# Redesigning a nanobody against a *Lautropia* universal stress family protein

The target, a universal stress family protein from *Lautropia* (possibly one domain of it): MARILIPIDGSETALRAVQWVIEQIRAGVNHQVSLLNVQPEILSGHARAYFTKTDLDAFMAEQAQEQLAPAQKLLTEANIPYESSFERGHAPMVIADHAKKAGFDQIVMGTRGLNRVSGLLLGSVATGVLHLVDIPVTLIK

The starting nanobody, numbered sequentially along the chain: QVQLQESGGGLVQAGGSLRLSCAVSGITVSDAYMYWYRQAPGKQRELVAIITNSGRTRYADSAKGRFTISRDNTKNTVYLQMDNLKPEDTAVYYCNAVHENVEYWGQGTQVTVSS

Structure prediction before any mutation:
């Protein structure tokens, strides 16, 4: 049983990646599905003077859940069990580190993020993940 | 080349209003997390308001109920509407963007609130 990581950013291509994995499972491929959302870290870091750490963490968790929800709905409606989580940081590095530390067998992800830029084949996240991991990466258009 | 250019600052009496603008080029504002920060003389820079790429907003306690962050995607511009201004709102206000894990800053606009 292969453990599959699907990065989710709220884009249509991320949802097509989920749909593709659902199709593989329906065709008899034995996959365990994990969804990962990555939220940006606030690097200029003085926010905490007027936000509690808990309040800002809750806000980012709500944003993460909003982006994850359509993917979770697809899997729930397909009766496919899954795990989901979010982390904060630089998306290509977070995805690569998560996949490595948790021992995922494959990453399945969209080729581009939230905006489809005419003329570009790969977004910066997909390009970065390809540079950083040694496991198979399946890119969905 | 990404540029953030703030405008709309100035001198205003307490209780008054100002609208700050952040004109953005080189990235699309609806792809970015956009922030307003401020820095008063001798104080640390503080986060005032957030608008995420999906449009969710959050405010510092000192701004809540008085300030509104918004954006106009057709003009690629982010706004901070500041109402019921107080002398403690006096600061340089900075626009900040995080896009594809890169952070960008404007040069800032001065807001001065007289009592």

Every structure here is a prediction, and every effect on binding comes from a computed assessment of the interface, not from an experiment.

## Round 1: D to R at position 31

The binder's D31, in CDR1, has no consistent contact with the target. With arginine, the design scores far below the starting nanobody and cannot be placed reliably. No lost D31 contact explains this, though reversing the charge may contribute.

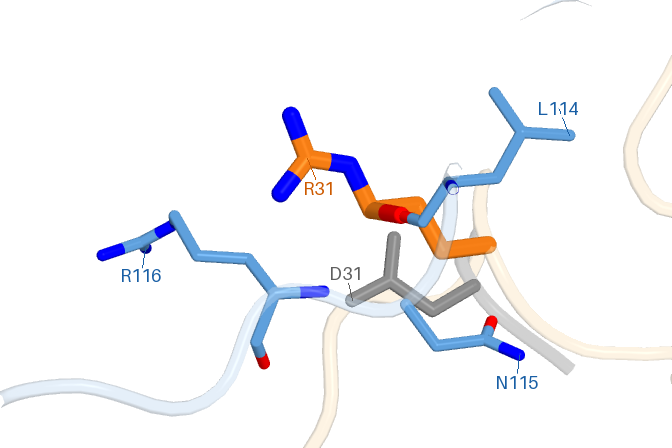
D to R at position 31 near target L114, N115 and R116, with the old side chain gray, the new one orange and target residues blue. In every panel, a dashed line is a polar contact in that particular model; some don't hold up in repeat predictions, and the text doesn't count them.

## Round 2: T to N at position 52

In CDR2, T52 rests against the target's helical F59 and Q63 and hydrogen-bonds to Q63. The modelled interface deteriorates with asparagine, and the binding mode becomes uncertain. Threonine's compact, branched shape may fit better in this design.

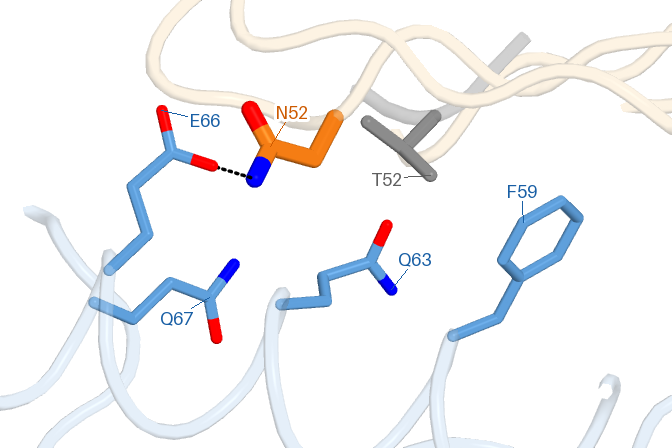
T to N at position 52, with target F59, Q63, E66 and Q67.

## Round 3: Y to R at position 33

Y33, in CDR1, hydrogen-bonds to the target's Q39 and lies against P40 and Q63. The arginine variant scores far below the current lead, still the starting design, and has no dependable placement. A flexible, charged chain probably cannot stand in for a flat ring.

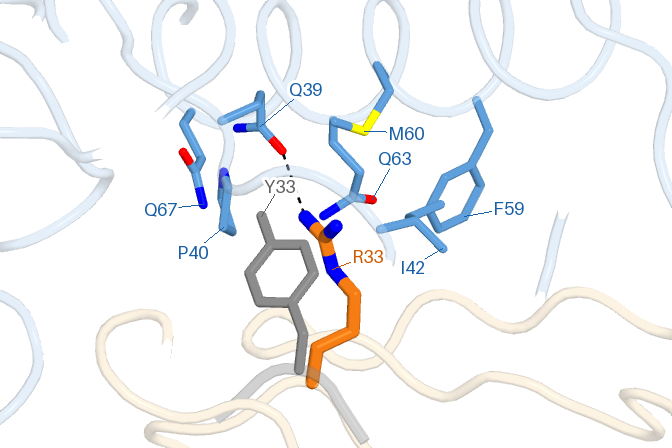
Y to R at position 33, with target Q39, P40, I42 and Q63 among the surrounding residues.

## Round 4: D to I at position 31

Isoleucine replaces D31, which has no stable partner. The design scores level with the current lead and is not kept. I31 reaches the target's L114 and N115, while the binder's E46 loses its hydrogen bond to target Y50. The changes may offset each other.

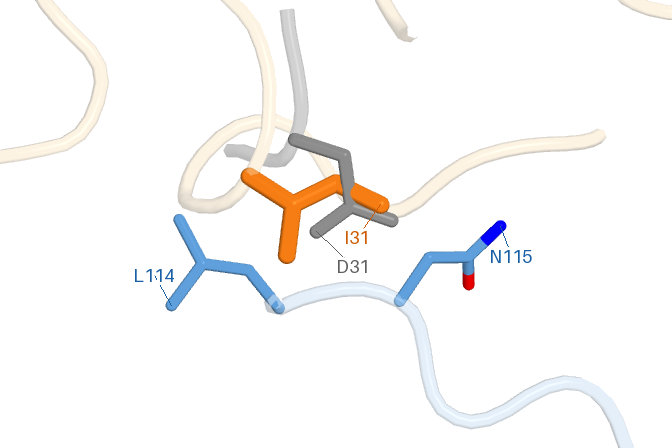
D to I at position 31, beside target L114 and N115.

## Round 5: Y to I at position 33

Isoleucine takes over Y33's place against the target's Q39, P40 and Q63. The modelled interface deteriorates sharply, leaving no trustworthy arrangement. Hydrophobicity alone seems insufficient without tyrosine's reach and hydroxyl.

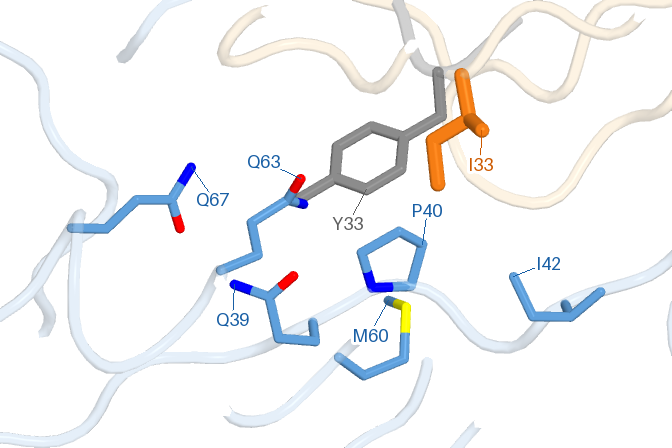
Y to I at position 33, with target Q39, P40, Q63 and their neighbors.

## Round 6: N to F at position 101

N101, in CDR3, touches the target's H90 and A91 and hydrogen-bonds to the A91 backbone. With phenylalanine, the design scores above the current lead and replaces it.

F101 keeps both neighbors and adds target V38, P40 and V125. Covering this largely nonpolar patch likely outweighs the lost hydrogen bond. The binder's R56 also settles against target E62.

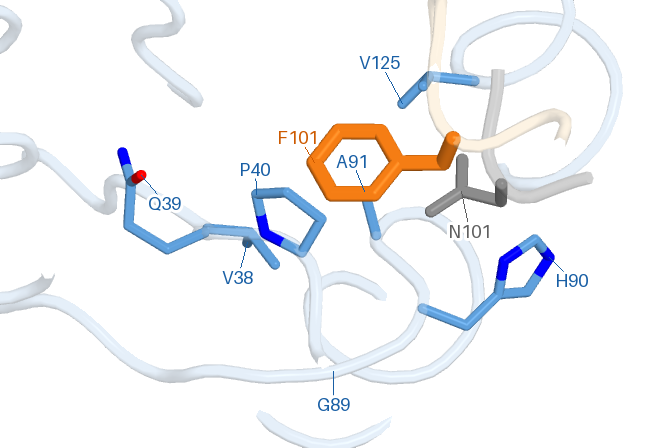
N to F at position 101, among target residues including V38, P40, H90, A91 and V125.

## Round 7: Y to Q at position 33

Y33 now hydrogen-bonds to the target's Q67 as well as Q39, still touching P40 and Q63. Glutamine scores far below the current lead, with no reliable docking. Its amide can form hydrogen bonds, but presumably cannot replace the ring's packing.

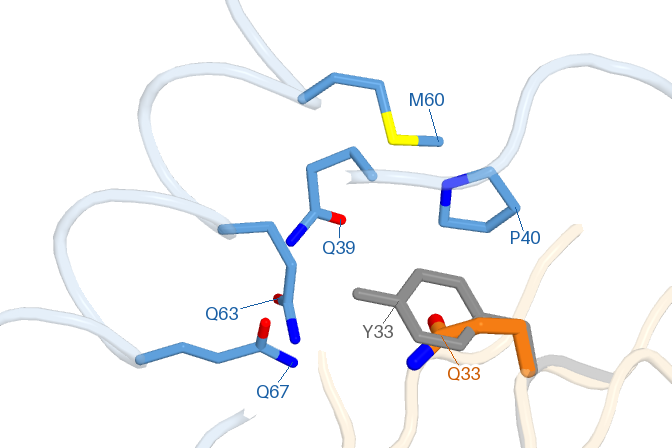
Y to Q at position 33, laid onto the earlier design's pose, with target Q39, P40, M60, Q63 and Q67.

## Round 8: N to P at position 53

CDR2's N53 hydrogen-bonds to Q63 and Q67 on the target helix. Proline makes the modelled interface deteriorate badly, and the complex is no longer predicted with confidence. Its side chain cannot form these bonds, and probably nothing in this design compensates.

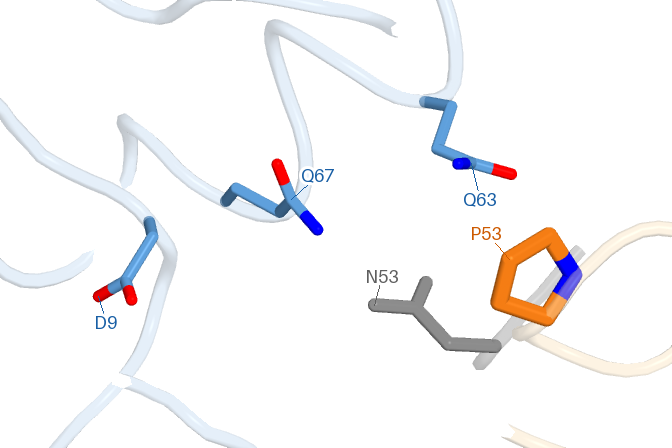
N to P at position 53, with target D9, Q63 and Q67.

## Round 9: E to Q at position 100

E100, in CDR3, forms a salt bridge with the target's R112 and a backbone hydrogen bond to S124. The glutamine version scores below the current lead.

Q100 makes only a neutral hydrogen bond to R112, suggesting that the charge helps. Elsewhere, binder Y33 gains a hydrogen bond to target Q63, while binder N53 loses one to Q67.

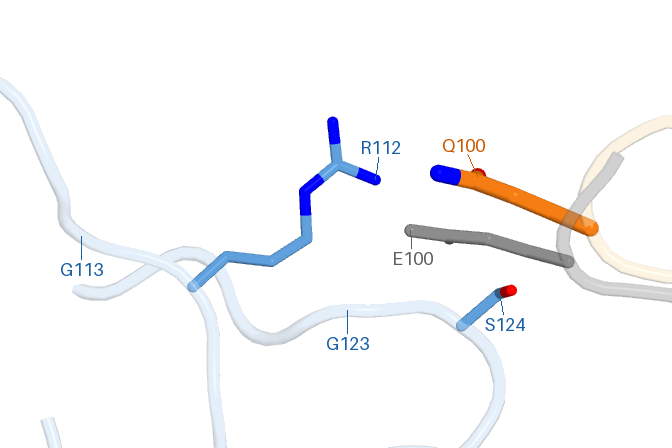
E to Q at position 100, with target R112, G113, G123 and S124.

## Round 10: E to Y at position 103

CDR3's E103 leans against L43 in a target loop. The modelled interface improves with tyrosine, which joins F101 in the current lead.

Y103 keeps the L43 contact and hydrogen-bonds to the backbone of target E41. The binder's framework Y37 also engages L43, through packing and a hydrogen bond to its backbone. A ring likely suits this leucine better than a carboxylate does.

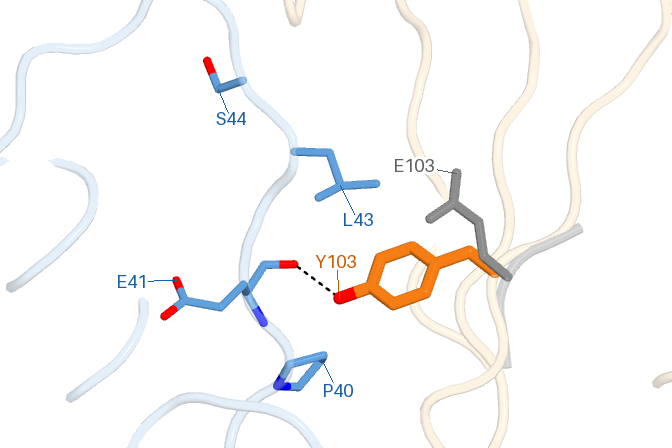
E to Y at position 103, with target P40, E41, L43 and S44.

## Round 11: T to N at position 52, in a new background

T52 now touches the target's F59 and Q63 without a hydrogen bond. This time asparagine scores about the same as the current lead, so threonine stays. N52 keeps both contacts and hydrogen-bonds to Q63. The contrast with round 2 suggests that tolerance here depends on the rest of the interface.

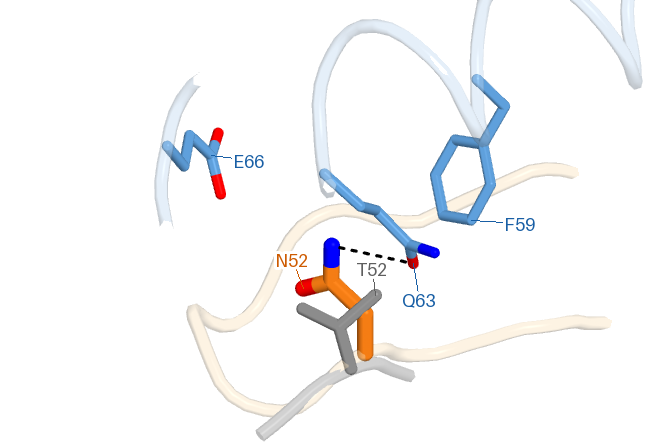
T to N at position 52, with target F59, Q63 and E66.

## Round 12: F to Y at position 101 and V to D at position 102

F101 covers the target's V38, Q39, P40, H90, A91 and V125, while V102 only grazes S124. Together, the replacements score below the current lead.

Y101 hydrogen-bonds to the V38 backbone but loses Q39 and H90, and D102 remains marginal. Binder Y37 lets go of target L43, and binder E100 stops resting against R112, although binder L47 gains target I42 and A47. Added polarity may unsettle CDR3, but neither replacement can be blamed alone.

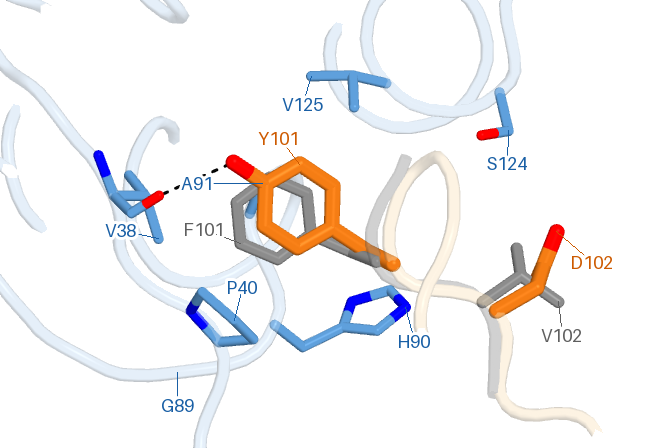
F to Y at position 101 and V to D at position 102, with target residues including V38, P40, H90, A91, S124 and V125.

## Round 13: S to Y at position 54 and R to Y at position 56

In CDR2, S54 hydrogen-bonds to the target's E66, and R56 forms a salt bridge with E62. With both tyrosines, the modelled interface deteriorates steeply and the placement becomes doubtful. Added bulk or lost charge beside this acidic helix could be responsible.

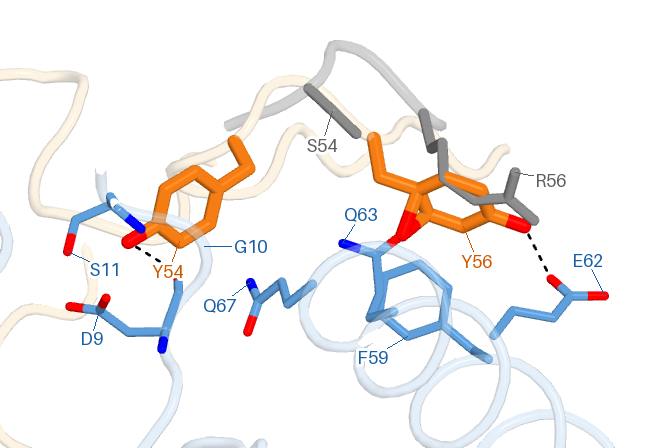
S to Y at position 54 and R to Y at position 56, with target F59, E62, Q63, Q67 and nearby residues.

## Round 14: N to P at position 53 and S to Q at position 54

N53 now only brushes the target's Q63 and Q67, while S54 hydrogen-bonds to E66. The pair scores above the current lead, and both replacements carry forward.

P53 makes little contact, but Q54 hydrogen-bonds to Q63 and Q67 and lies against E66 and Q67. Binder R56 also gains contact with Q63. Glutamine plausibly supplies the bonds lost in round 8, while proline may stiffen the loop. Neither is tested alone in this background, so the gain belongs to the pair.

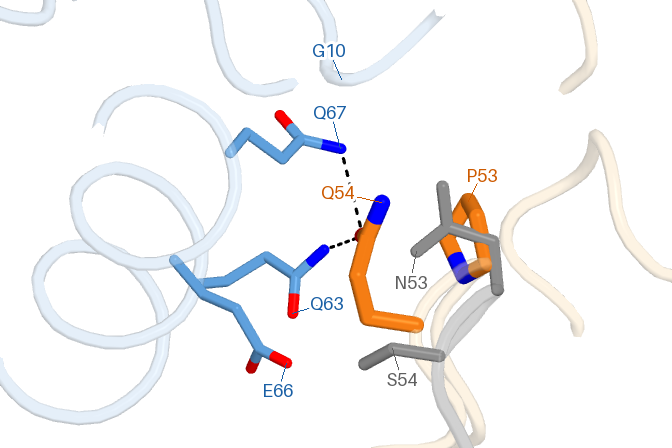
N to P at position 53 and S to Q at position 54, with target G10, Q63, E66 and Q67.

## Round 15: Q to L at position 54

Leucine replaces Q54, which hydrogen-bonds to the target's Q63 and Q67 and touches E66. The modelled interface deteriorates. L54 retains only the E66 contact, binder R56 loses its hold on target E62, and binder Y33 slips off Q63. Glutamine's amide apparently helps anchor the neighborhood.

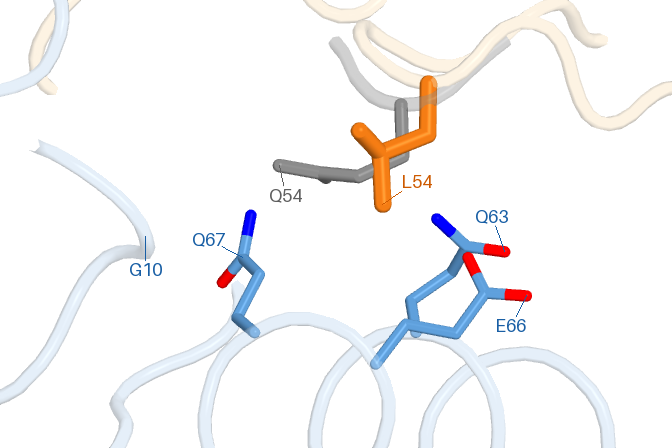
Q to L at position 54, with target G10, Q63, E66 and Q67.

## Round 16: Y to H at position 33

Y33 hydrogen-bonds to the target's Q39 and Q67 and rests against P40 and Q63. Histidine scores far below the current lead. H33 touches only P40, and binder Q54 loses its bonds to Q63 and Q67. The smaller ring probably cannot span the site.

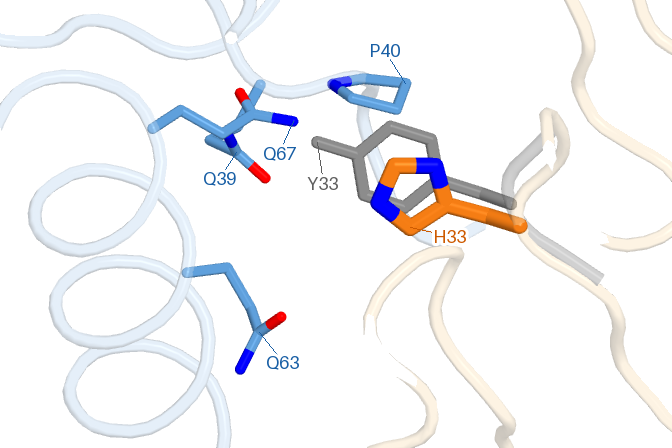
Y to H at position 33, with target Q39, P40, Q63 and Q67.

## Round 17: Q to D at position 54

Aspartate replaces Q54, the partner of target Q63, E66 and Q67. The design scores far below the current lead, with no convincing binding mode. The shorter side chain likely misses the glutamines, and target E66 may repel its charge.

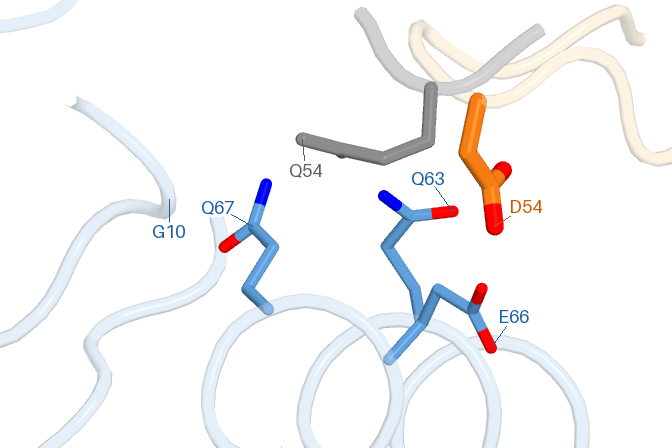
Q to D at position 54, with target G10, Q63, E66 and Q67.

## The final design

The best design comes from round 14, with P53, Q54, F101 and Y103. It scores far above the starting nanobody, and its interface is confidently predicted.

Final sequence: QVQLQESGGGLVQAGGSLRLSCAVSGITVSDAYMYWYRQAPGKQRELVAIITPQGRTRYADSAKGRFTISRDNTKNTVYLQMDNLKPEDTAVYYCNAVHEFVYYWGQGTQVTVSS

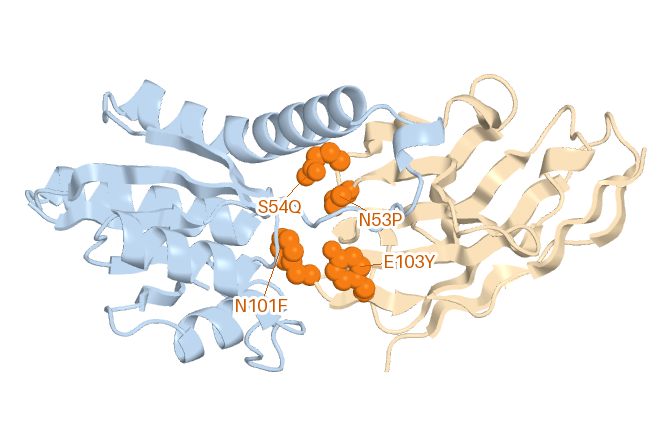
The final complex, with the target pale blue, the binder pale orange and the side chains that differ from the start as orange spheres.

## What this target wants from a binder

The predictions favor aromatic rings at three binder positions. Y33 spans target Q39, P40, Q63 and Q67, and arginine, isoleucine, glutamine and histidine all fare much worse there. F101 covers the patch around target V38, P40, A91 and V125. Y103, alongside framework Y37, holds the target's E41–L43 loop.

Along the target helix, the models favor a long, neutral hydrogen-bonding side chain at binder position 54: glutamine, paired with P53. In the final model, binder R56 and R58 meet the acidic D55, E62 and E66, while binder I50 and T52 cover F59. Binder E100, next to target S124, is predicted to do better than its neutral counterpart.

The predictions argue against arginine at 31, leucine or aspartate at 54, and proline at 53 with serine still beside it. They also disfavor the combinations Y54 with Y56 and Y101 with D102.